Designing a nanobody against a PqqD family protein

A tyrosine sits on a helix of our target, a PqqD family protein, offering both a ring to lean on and a hydroxyl for hydrogen bonding. Nearby runs a strand whose backbone is available for pairing.

The target sequence is: MKKNNNVISENYLERKPARPEGISWSADENGIVTLDIENTGAFNRIAQKLLKKPKVTHIHLDEIGSFVWPLLDGEKNIIELGKEVEKHFGEKANPLYERLAKYFQILDSYHFVEWK

The starting nanobody is: DVQLVESGGGLVQPGGSLRLSCAYSGSTYSIDVIDWYRQAPGKERELVAGIGIRYDLLADSTNYADSVKGRFTISRDSAKNTVYLQMNSLKPEDTAVYYCNANVKLPGMSIEYWGQGTQVTVSS

The two are predicted to dock like this:
């Protein structure tokens, strides 16, 4: 039951998020990002091709999330990304790291982030 | 994840009626809006009707495209997690694939889900 050592060694803010290969996304004229999600599993891919009906799900990011998304290159950790967000948005981004952690937690649950 | 399943499409004569169903499941308490869209062959997908879901016992809000006002009614059965589109006085121009669309609000983002669609054909 001594998981504190595992939590410390897996400090979330030191992880380096990257955009997965093959994720479709776009930004509108105001820079607001939309992510396209396809529900695909390895075994379901053949069935989806036979049915010719792929599911498309969209995630619409807010202003701060849209700013962060293009910066996800697997080279910057979340602390470094937070500094860029703070530089651009100032106090509007508060509480900064709580919001960023939640943002990545949600994206991770949809497999829209890879960790380097 | 949210799942949306449409049903109730079919072939119907002009002047007839159909009721479409959109069963939603998953994180249902976070669904803010469910809309019906339609897409006829060679045309862009267009909004038909929408329902804003209220979880505080207040009445849901509804809206309609001008082309269907007075003929179509959107409603919800919260016990069954299902949104209905009652389509009356159907016309050939109502022929389309009808899609259910849901928006889920989360901290810092919203997630849009689409169903696979159900065909409605109005023809004599």
């Amino acid at each position: 039951m001594k998981k504190n050592n595992n939590v410390i060694s897996e400090n979330y803010l030191e992880r380096k998020p990257a955009r997965p290969e093959g994720i479709s996304w776009s930004a509108d004229e105001n820079g607001i990002v939309t992510l396209d999600i396809e529900n695909t599993g390895a075994f379901n891919r053949i069935a989806q091709k036979l049915l010719k009906k792929p599911k498309v799900t969209h995630i619409h990011l807010d202003e701060i999330g849209s700013f962060v998304w293009p910066l996800l290159d697997g080279e910057k950790n979340i602390i470094e990304l937070g500094k860029e967000v703070e530089k651009h948005f100032g106090e509007k981004a508060n509480p900064l790291y709580e919001r960023l952690a939640k943002y990545f937690q949600i994206l991770d649950s949809y497999h829209f982030v890879e960790w380097k | 994840d949210v799942q949306l399943v449409e049903s109730g499409g079919g072939l119907v004569q002009p002047g007839g009626s159909l009721r479409l169903s959109c069963a939603y499941s998953g994180s249902t308490y976070s669904i803010d809006v469910i809309d019906w869209y339609r897409q006829a062959p060679g045309k862009e997908r267009e909004l038909v009707a929408g329902i804003g879901i209220r979880y505080d016992l207040l009445a849901d809000s509804t809206n309609y495209a001008d082309s269907v006002k007075g003929r179509f009614t959107i409603s919800r059965d919260s016990a069954k997690n299902t949104v209905y589109l009652q389509m009356n006085s159907l016309k050939p121009e109502d022929t389309a694939v009808y899609y259910c669309n849901a928006n889920v609000k989360l901290p810092g983002m919203s997630i849009e889900y689409w169903g696979q669609g159900t065909q409605v054909t109005v023809s004599s």

Every verdict on binding here is computed from predicted structures, with nothing measured. Numbering runs sequentially along each chain and follows no antibody scheme.

That tyrosine is target Tyr110. The binder approaches with its CDR3 loop, whose Gly108, Ser110 and Glu112 make backbone hydrogen bonds to target Asp62, His60 and His58, respectively. Between them, binder Met109 and Ile111 touch both strand and helix. All mutations are in the binder, and each design is made from the best so far, which we call the parent sequence.

1. Does binding survive Tyr113 to Lys intact? No, it is predicted to weaken. Binder Tyr113 lies against target Thr57 and hydrogen-bonds to target Tyr110, while the lysine design has no reliable placement. A charge may be a poor substitute for the ring here, and the parent sequence stays.

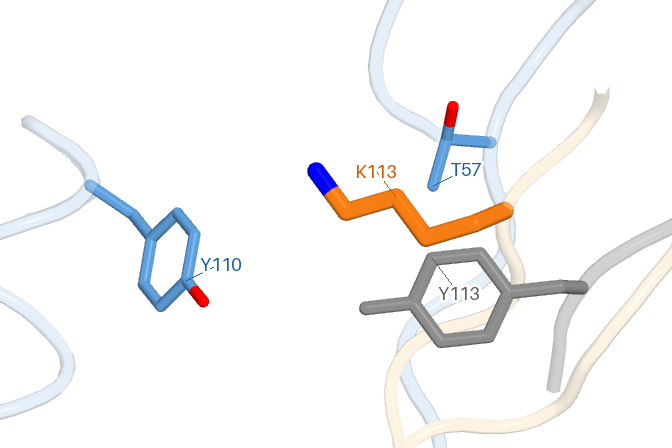
Tyr113 to Lys is shown with target Thr57 and Tyr110, with the old side chain gray, the new one orange and target residues blue. Only one of the repeated predictions is pictured each time, with dashes for its possible hydrogen bonds; the discussion ignores those that don't recur across predictions.

2. Is Tyr113 to Met likely to make the binder stickier? Yes, it is predicted to be stickier, and this becomes the parent sequence. Methionine gives up the hydrogen bond and settles against target Pro54, Val56 and Tyr110, a largely nonpolar patch that plausibly suits a flexible, uncharged chain. The binder also shifts, so that its Ile111 reaches target Val56 and its Glu112 gains hydrogen bonds to target Thr57.

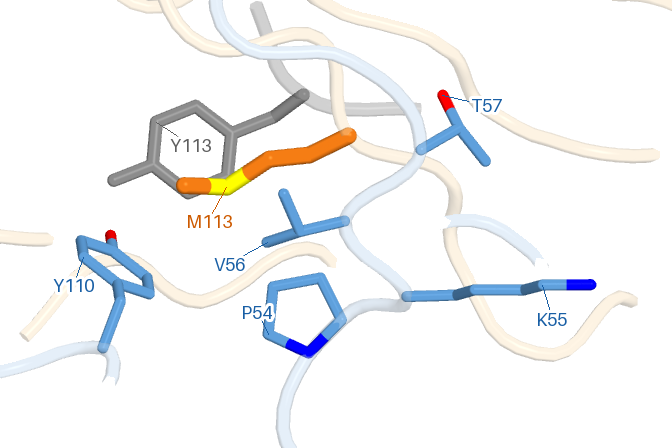
Tyr113 to Met is shown with target Pro54, Val56, Thr57 and Tyr110.

3. True or false: combining Met109 to Phe, Ile111 to Leu and Glu112 to Asn would cost some binding. True, and the predicted loss is large. In the parent sequence, Met109 and Ile111 nestle between the target's strand and helix, while Glu112 bonds to target Thr57 and His58. The new design finds no convincing fit, and we cannot divide the blame among its mutations.

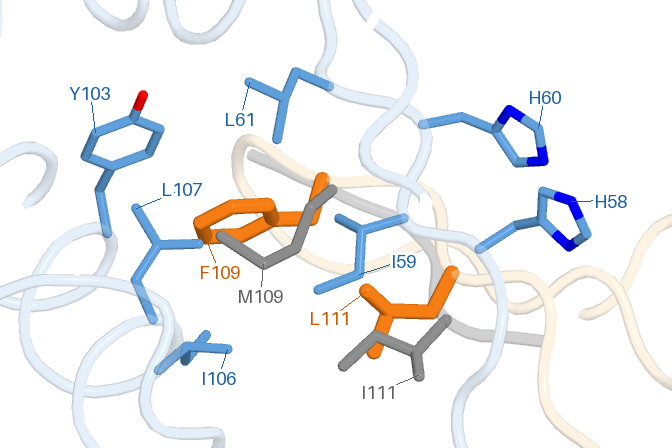
Met109 to Phe and Ile111 to Leu are shown with target Ile59, Leu61, Tyr103 and Ile106.

4. What would you expect Ile111 to Val to do to binding, if anything? Probably nothing, according to the prediction. Valine, one carbon smaller, still touches target Val56 and Ile59 but no longer reaches target Tyr110. That particular contact seems dispensable, but with no gain the parent sequence keeps isoleucine.

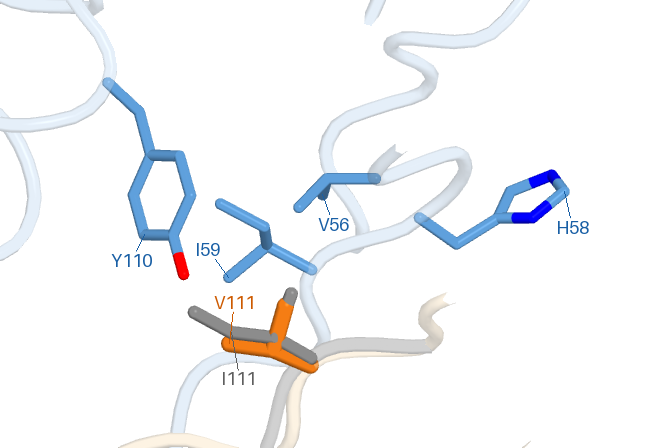
Ile111 to Val is shown with target Val56, Ile59 and Tyr110.

5. How would you classify Pro107 to Asp, Ile111 to Leu and Glu112 to Lys together: affinity-enhancing, affinity-reducing or neutral? Strongly affinity-reducing, as modelled. Binder Pro107 normally rests on target Lys102 and Ile106. This design replaces its ring with an acid, reshapes position 111 and reverses the charge beside target His58. Any of these could matter, and no dependable structure emerges to tell us which.

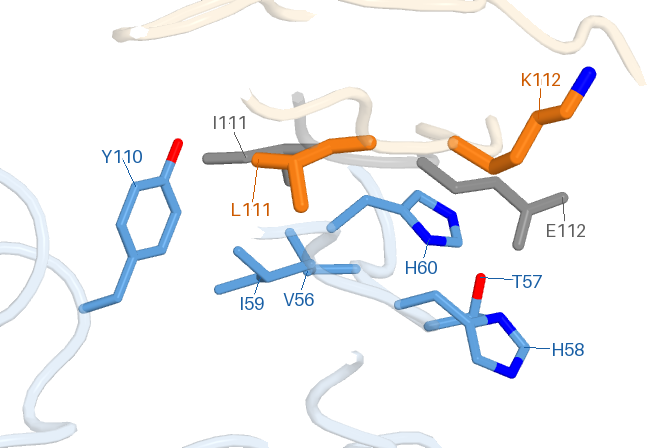
Glu112 to Lys and Ile111 to Leu are overlaid on the parent's pose, near target Thr57, His58, Ile59 and Tyr110.

6. Does binding come through Leu106 to Phe intact? Yes, and it is predicted to improve, so Phe106 joins the parent sequence. Both side chains lean on target Ile106, and binder Met113 actually loses touch with target Val56. The broader ring may cover the helix better, but the contacts alone do not explain the gain.

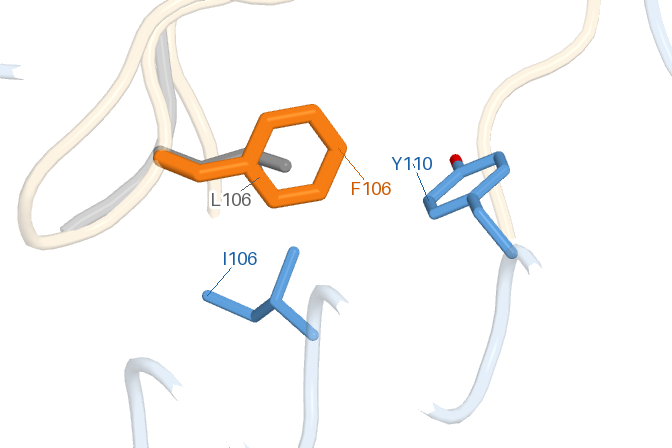
Leu106 to Phe is shown with target Ile106 and Tyr110.

7. Are Tyr55 to Gly, Ser110 to Val and Ile111 to Met together likely to make the binder stickier? Yes, stickier by prediction, and all three enter the parent sequence. Binder position 55, in CDR2, makes no lasting target contact either way. Binder Val110 keeps the backbone bond to target His60, and valine generally favors strands. Binder Met111 retains target Val56, Ile59 and Tyr110 and adds target Phe112, while binder Met113 regains target Val56. Fuller nonpolar packing is a reasonable explanation, though no single mutation can claim the credit.

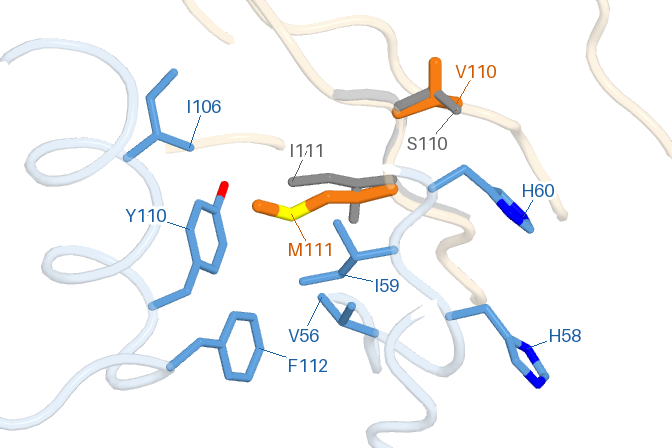
Ile111 to Met and Ser110 to Val are shown with target Val56, Ile59, His60, Tyr110 and Phe112.

8. True or false: Phe106 to Leu, Pro107 to Lys and Gly108 to Phe would together cost some binding. True, much of the computed binding is lost. In the parent sequence, Phe106 now touches target Tyr110 as well as Ile106, Pro107 sits on the same helix, and Gly108 bonds to target Asp62. With all three replaced, the binder cannot be placed with confidence, perhaps because this stretch of loop changes shape.

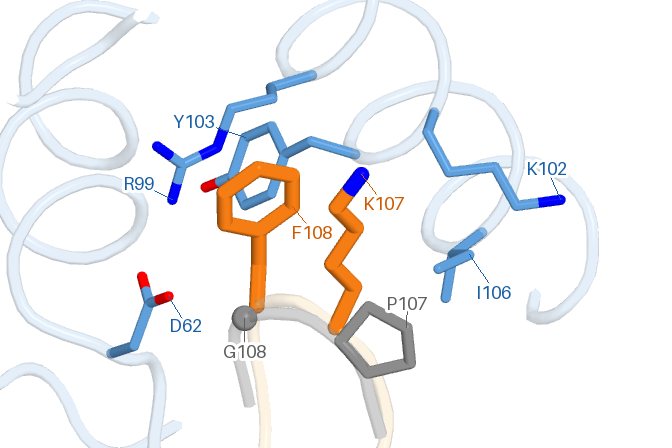
Gly108 to Phe and Pro107 to Lys are shown with target Asp62, Lys102, Tyr103 and Ile106.

9. What would you expect from Phe106 to Arg, Gly108 to Pro and Val110 to Ile? Much weaker binding, the prediction says. The arginine hydrogen-bonds to target Tyr110, the proline touches target Tyr103 and Ile106, and the isoleucine leans on target His60. Yet binder positions 106 and 107 both leave target Ile106, Pro107 also leaves target Lys102, and binder Asp1 loses a salt bridge to target Lys53. The new contacts apparently fail to repay those losses.

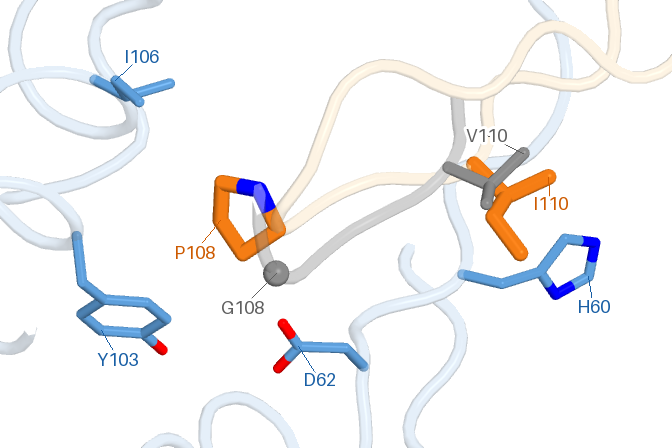
Gly108 to Pro and Val110 to Ile are shown with target His60, Asp62, Tyr103 and Ile106.

10. Is Pro107 to Gln alone affinity-enhancing, affinity-reducing or neutral? It is predicted to be sharply affinity-reducing. Proline lays its ring against target Lys102 and Ile106, whereas the glutamine design has no trustworthy bound arrangement. Proline also restricts the backbone, so a flexible polar replacement may sacrifice both shape and packing.

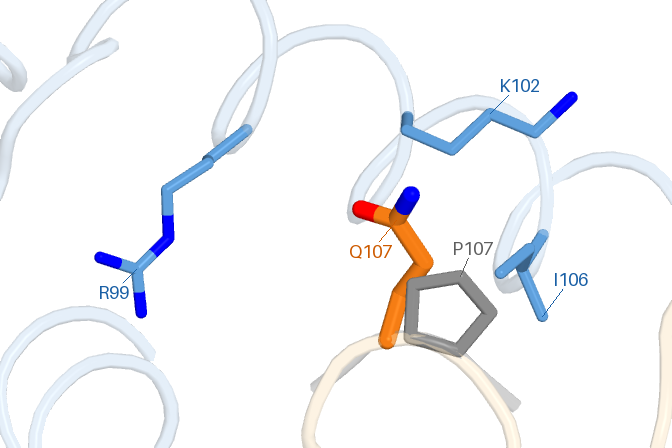
Pro107 to Gln is shown with target Arg99, Lys102 and Ile106.

11. Does binding survive Pro107 to Asn intact? No, modelled binding falls steeply. The shorter amide also leaves the binder's placement uncertain, with nothing we can identify in place of proline's contacts on the helix. This suggests that the missing ring matters more than the length of its replacement.

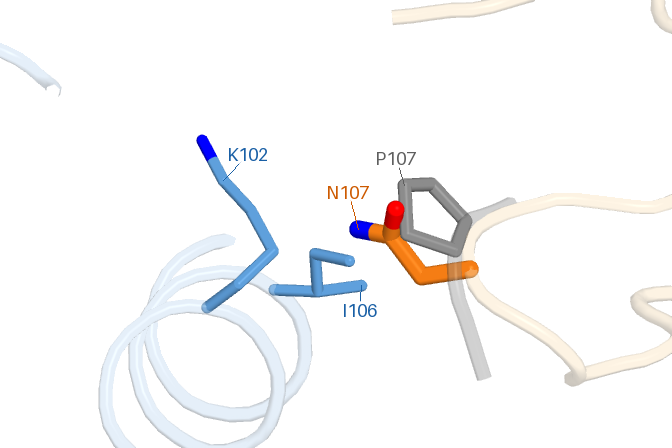
Pro107 to Asn is overlaid on the parent's pose, beside target Lys102 and Ile106.

12. Is Met113 to Ile likely to make the binder stickier? No, it is expected to be far less sticky. Methionine spans target Pro54, Val56 and Tyr110, but isoleucine holds only Val56. Binder Leu4 also loses target Pro54, binder Met111 loses target Phe112, and binder Arg45 comes near the like-charged target Lys55. A new hydrogen bond from the backbone of binder Val2 to target Tyr110 does not compensate. Being nonpolar seems insufficient here without methionine's unbranched reach.

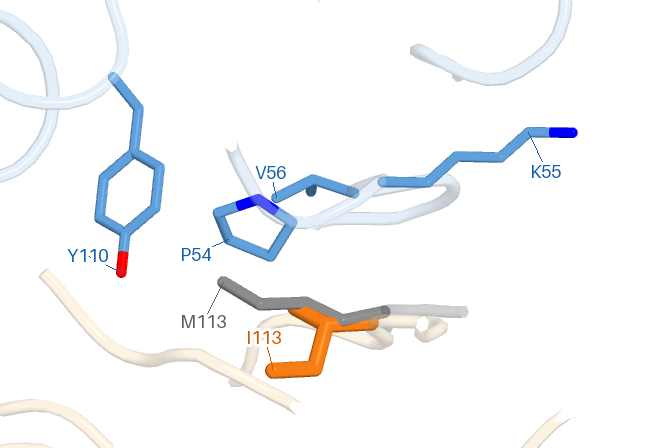
Met113 to Ile is shown with target Pro54, Lys55, Val56 and Tyr110.

13. True or false: Met109 to Phe on its own would cost some binding. True, and heavily so in the prediction. The ring meets the same target residues as methionine: Ile59, Leu61, Tyr103, Ile106 and Leu107. However, binder Phe106 loses target Tyr110, and binder Pro107 loses target Ile106. A rigid, bulkier group in this pocket may lever its neighbors away from the helix.

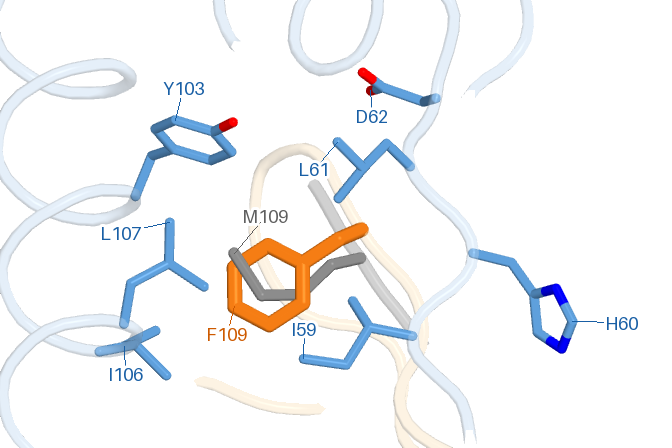
Met109 to Phe is shown with target Ile59, Leu61, Tyr103, Ile106 and Leu107.

14. What do you suppose Phe106 to Leu, Gly108 to Leu and Met111 to Gln do to binding? They are predicted to weaken it greatly. Binder Leu108 gains contacts with target Asp62, Ile64, Arg99, Leu100 and Tyr103. But binder Gln111 keeps only target Val56, binder Leu106 lacks the contact with target Tyr110, and binder Pro107 trades target Ile106 for Arg99. Framework Asp1 and Leu4 let go of the target too. Packing at a new patch seems a poor exchange, though the mutations are not tested separately.

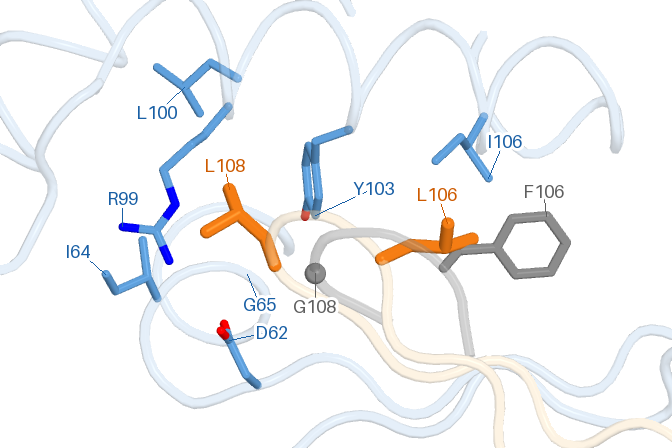
Gly108 to Leu and Phe106 to Leu are shown with target Asp62, Ile64, Arg99, Tyr103 and Ile106.

15. Would you class Met111 to Asp as affinity-enhancing, affinity-reducing or neutral? Affinity-reducing, by a wide computed margin. Methionine lies among target Val56, Ile59, Tyr110 and Phe112, and the aspartate design yields no credible complex. A short, charged side chain would presumably pay to shed its water here and get little back.

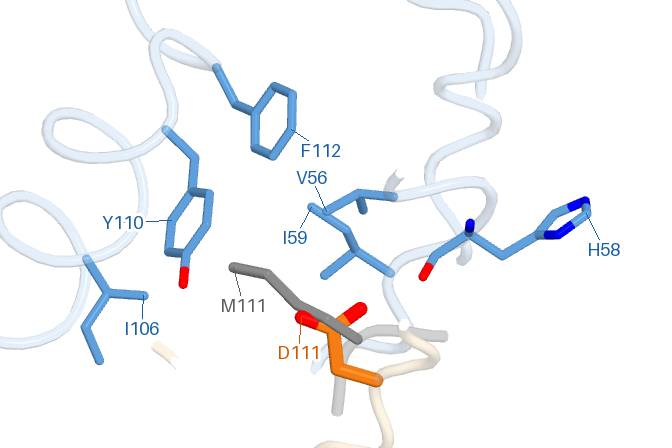
Met111 to Asp is overlaid on the parent's pose, among target Val56, Ile59, Tyr110 and Phe112.

16. Does binding survive Phe106 to Leu, Pro107 to Asp and Gly108 to Arg intact? No, it is predicted to weaken severely. The original residues hold the target's helix and Asp62, while this design has no settled position. Losing proline could be enough, judging by its single replacements, but the other mutations may contribute.

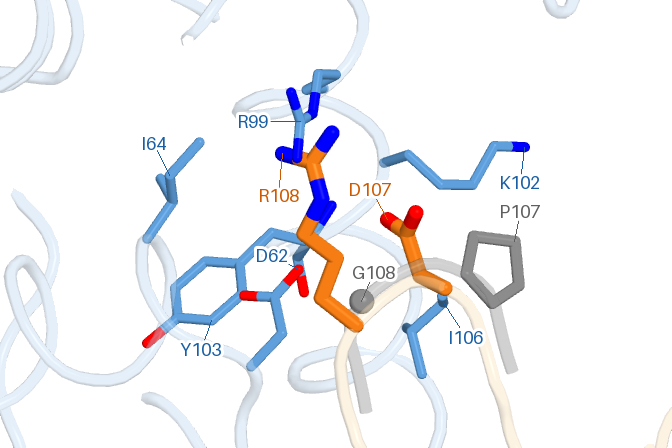
Gly108 to Arg and Pro107 to Asp are overlaid on the parent's pose, near target Asp62, Arg99, Lys102 and Ile106.

17. Is Gly108 to Pro alone likely to make the binder stickier? No, far less sticky, as modelled. Proline keeps the backbone interaction with target Asp62 and adds contact with target Tyr103, and binder Val110 now leans on target His60. Meanwhile binder Pro107 leaves target Lys102 and Ile106, and binder Phe106 leaves target Tyr110. Glycine's small size and backbone freedom probably let those neighbors lie against the helix.

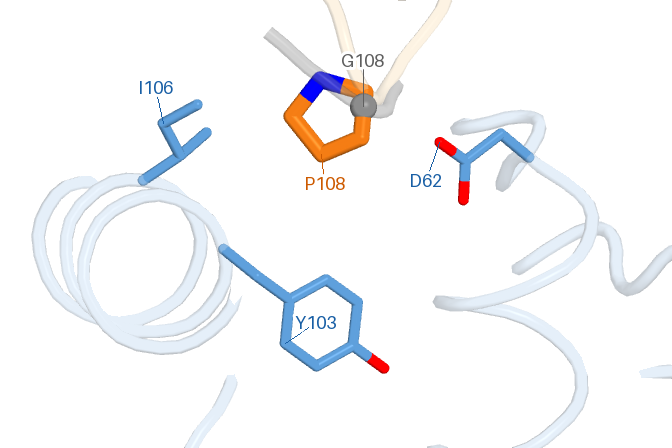
Gly108 to Pro is shown with target Asp62, Tyr103 and Ile106.

The best overall is design 7, which carries Tyr55 to Gly, Leu106 to Phe, Ser110 to Val, Ile111 to Met and Tyr113 to Met. It is predicted to bind far better than the starting nanobody, through a confidently modelled interface.

Its sequence is: DVQLVESGGGLVQPGGSLRLSCAYSGSTYSIDVIDWYRQAPGKERELVAGIGIRGDLLADSTNYADSVKGRFTISRDSAKNTVYLQMNSLKPEDTAVYYCNANVKFPGMVMEMWGQGTQVTVSS

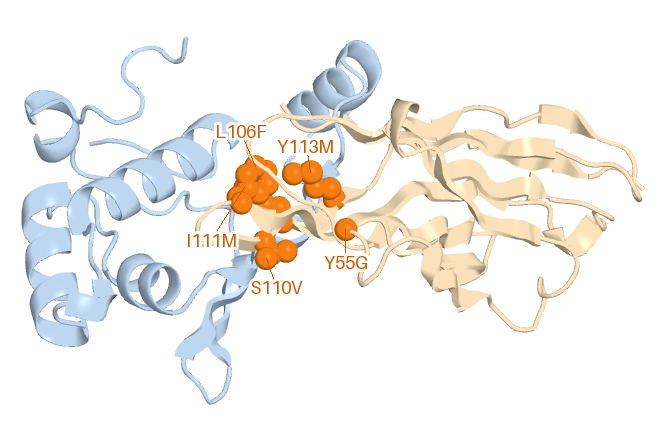
The whole final complex is shown with the target pale blue, the binder pale orange and the side chains that differ from the start as orange spheres.

So what does this target want from a binder? The predictions favor a CDR3 that pairs its backbone with the target's strand and lays nonpolar side chains between that strand and the helix. Binder Gly108, Val110, Glu112 and framework Trp114 supply the pairing, from target Asp62 back to Lys55, with binder Asp1 and Leu4 adding contacts at target Lys53 and Pro54.

At binder positions 109, 111 and 113, they favor long, flexible, nonpolar side chains, with methionine at each. Position 111 appears to allow some latitude, since valine and isoleucine perform alike there. Against the helix, they favor phenylalanine at binder position 106, proline at 107 and glycine at 108.

They disfavor charge at binder positions 111 and 113, polar replacements at 107, proline at 108, phenylalanine at 109 and isoleucine at 113. Bulky residues at 108 are suspect too, though they appear only alongside other mutations. In these predictions, a new contact is worth little when it comes with the neighboring residues losing theirs.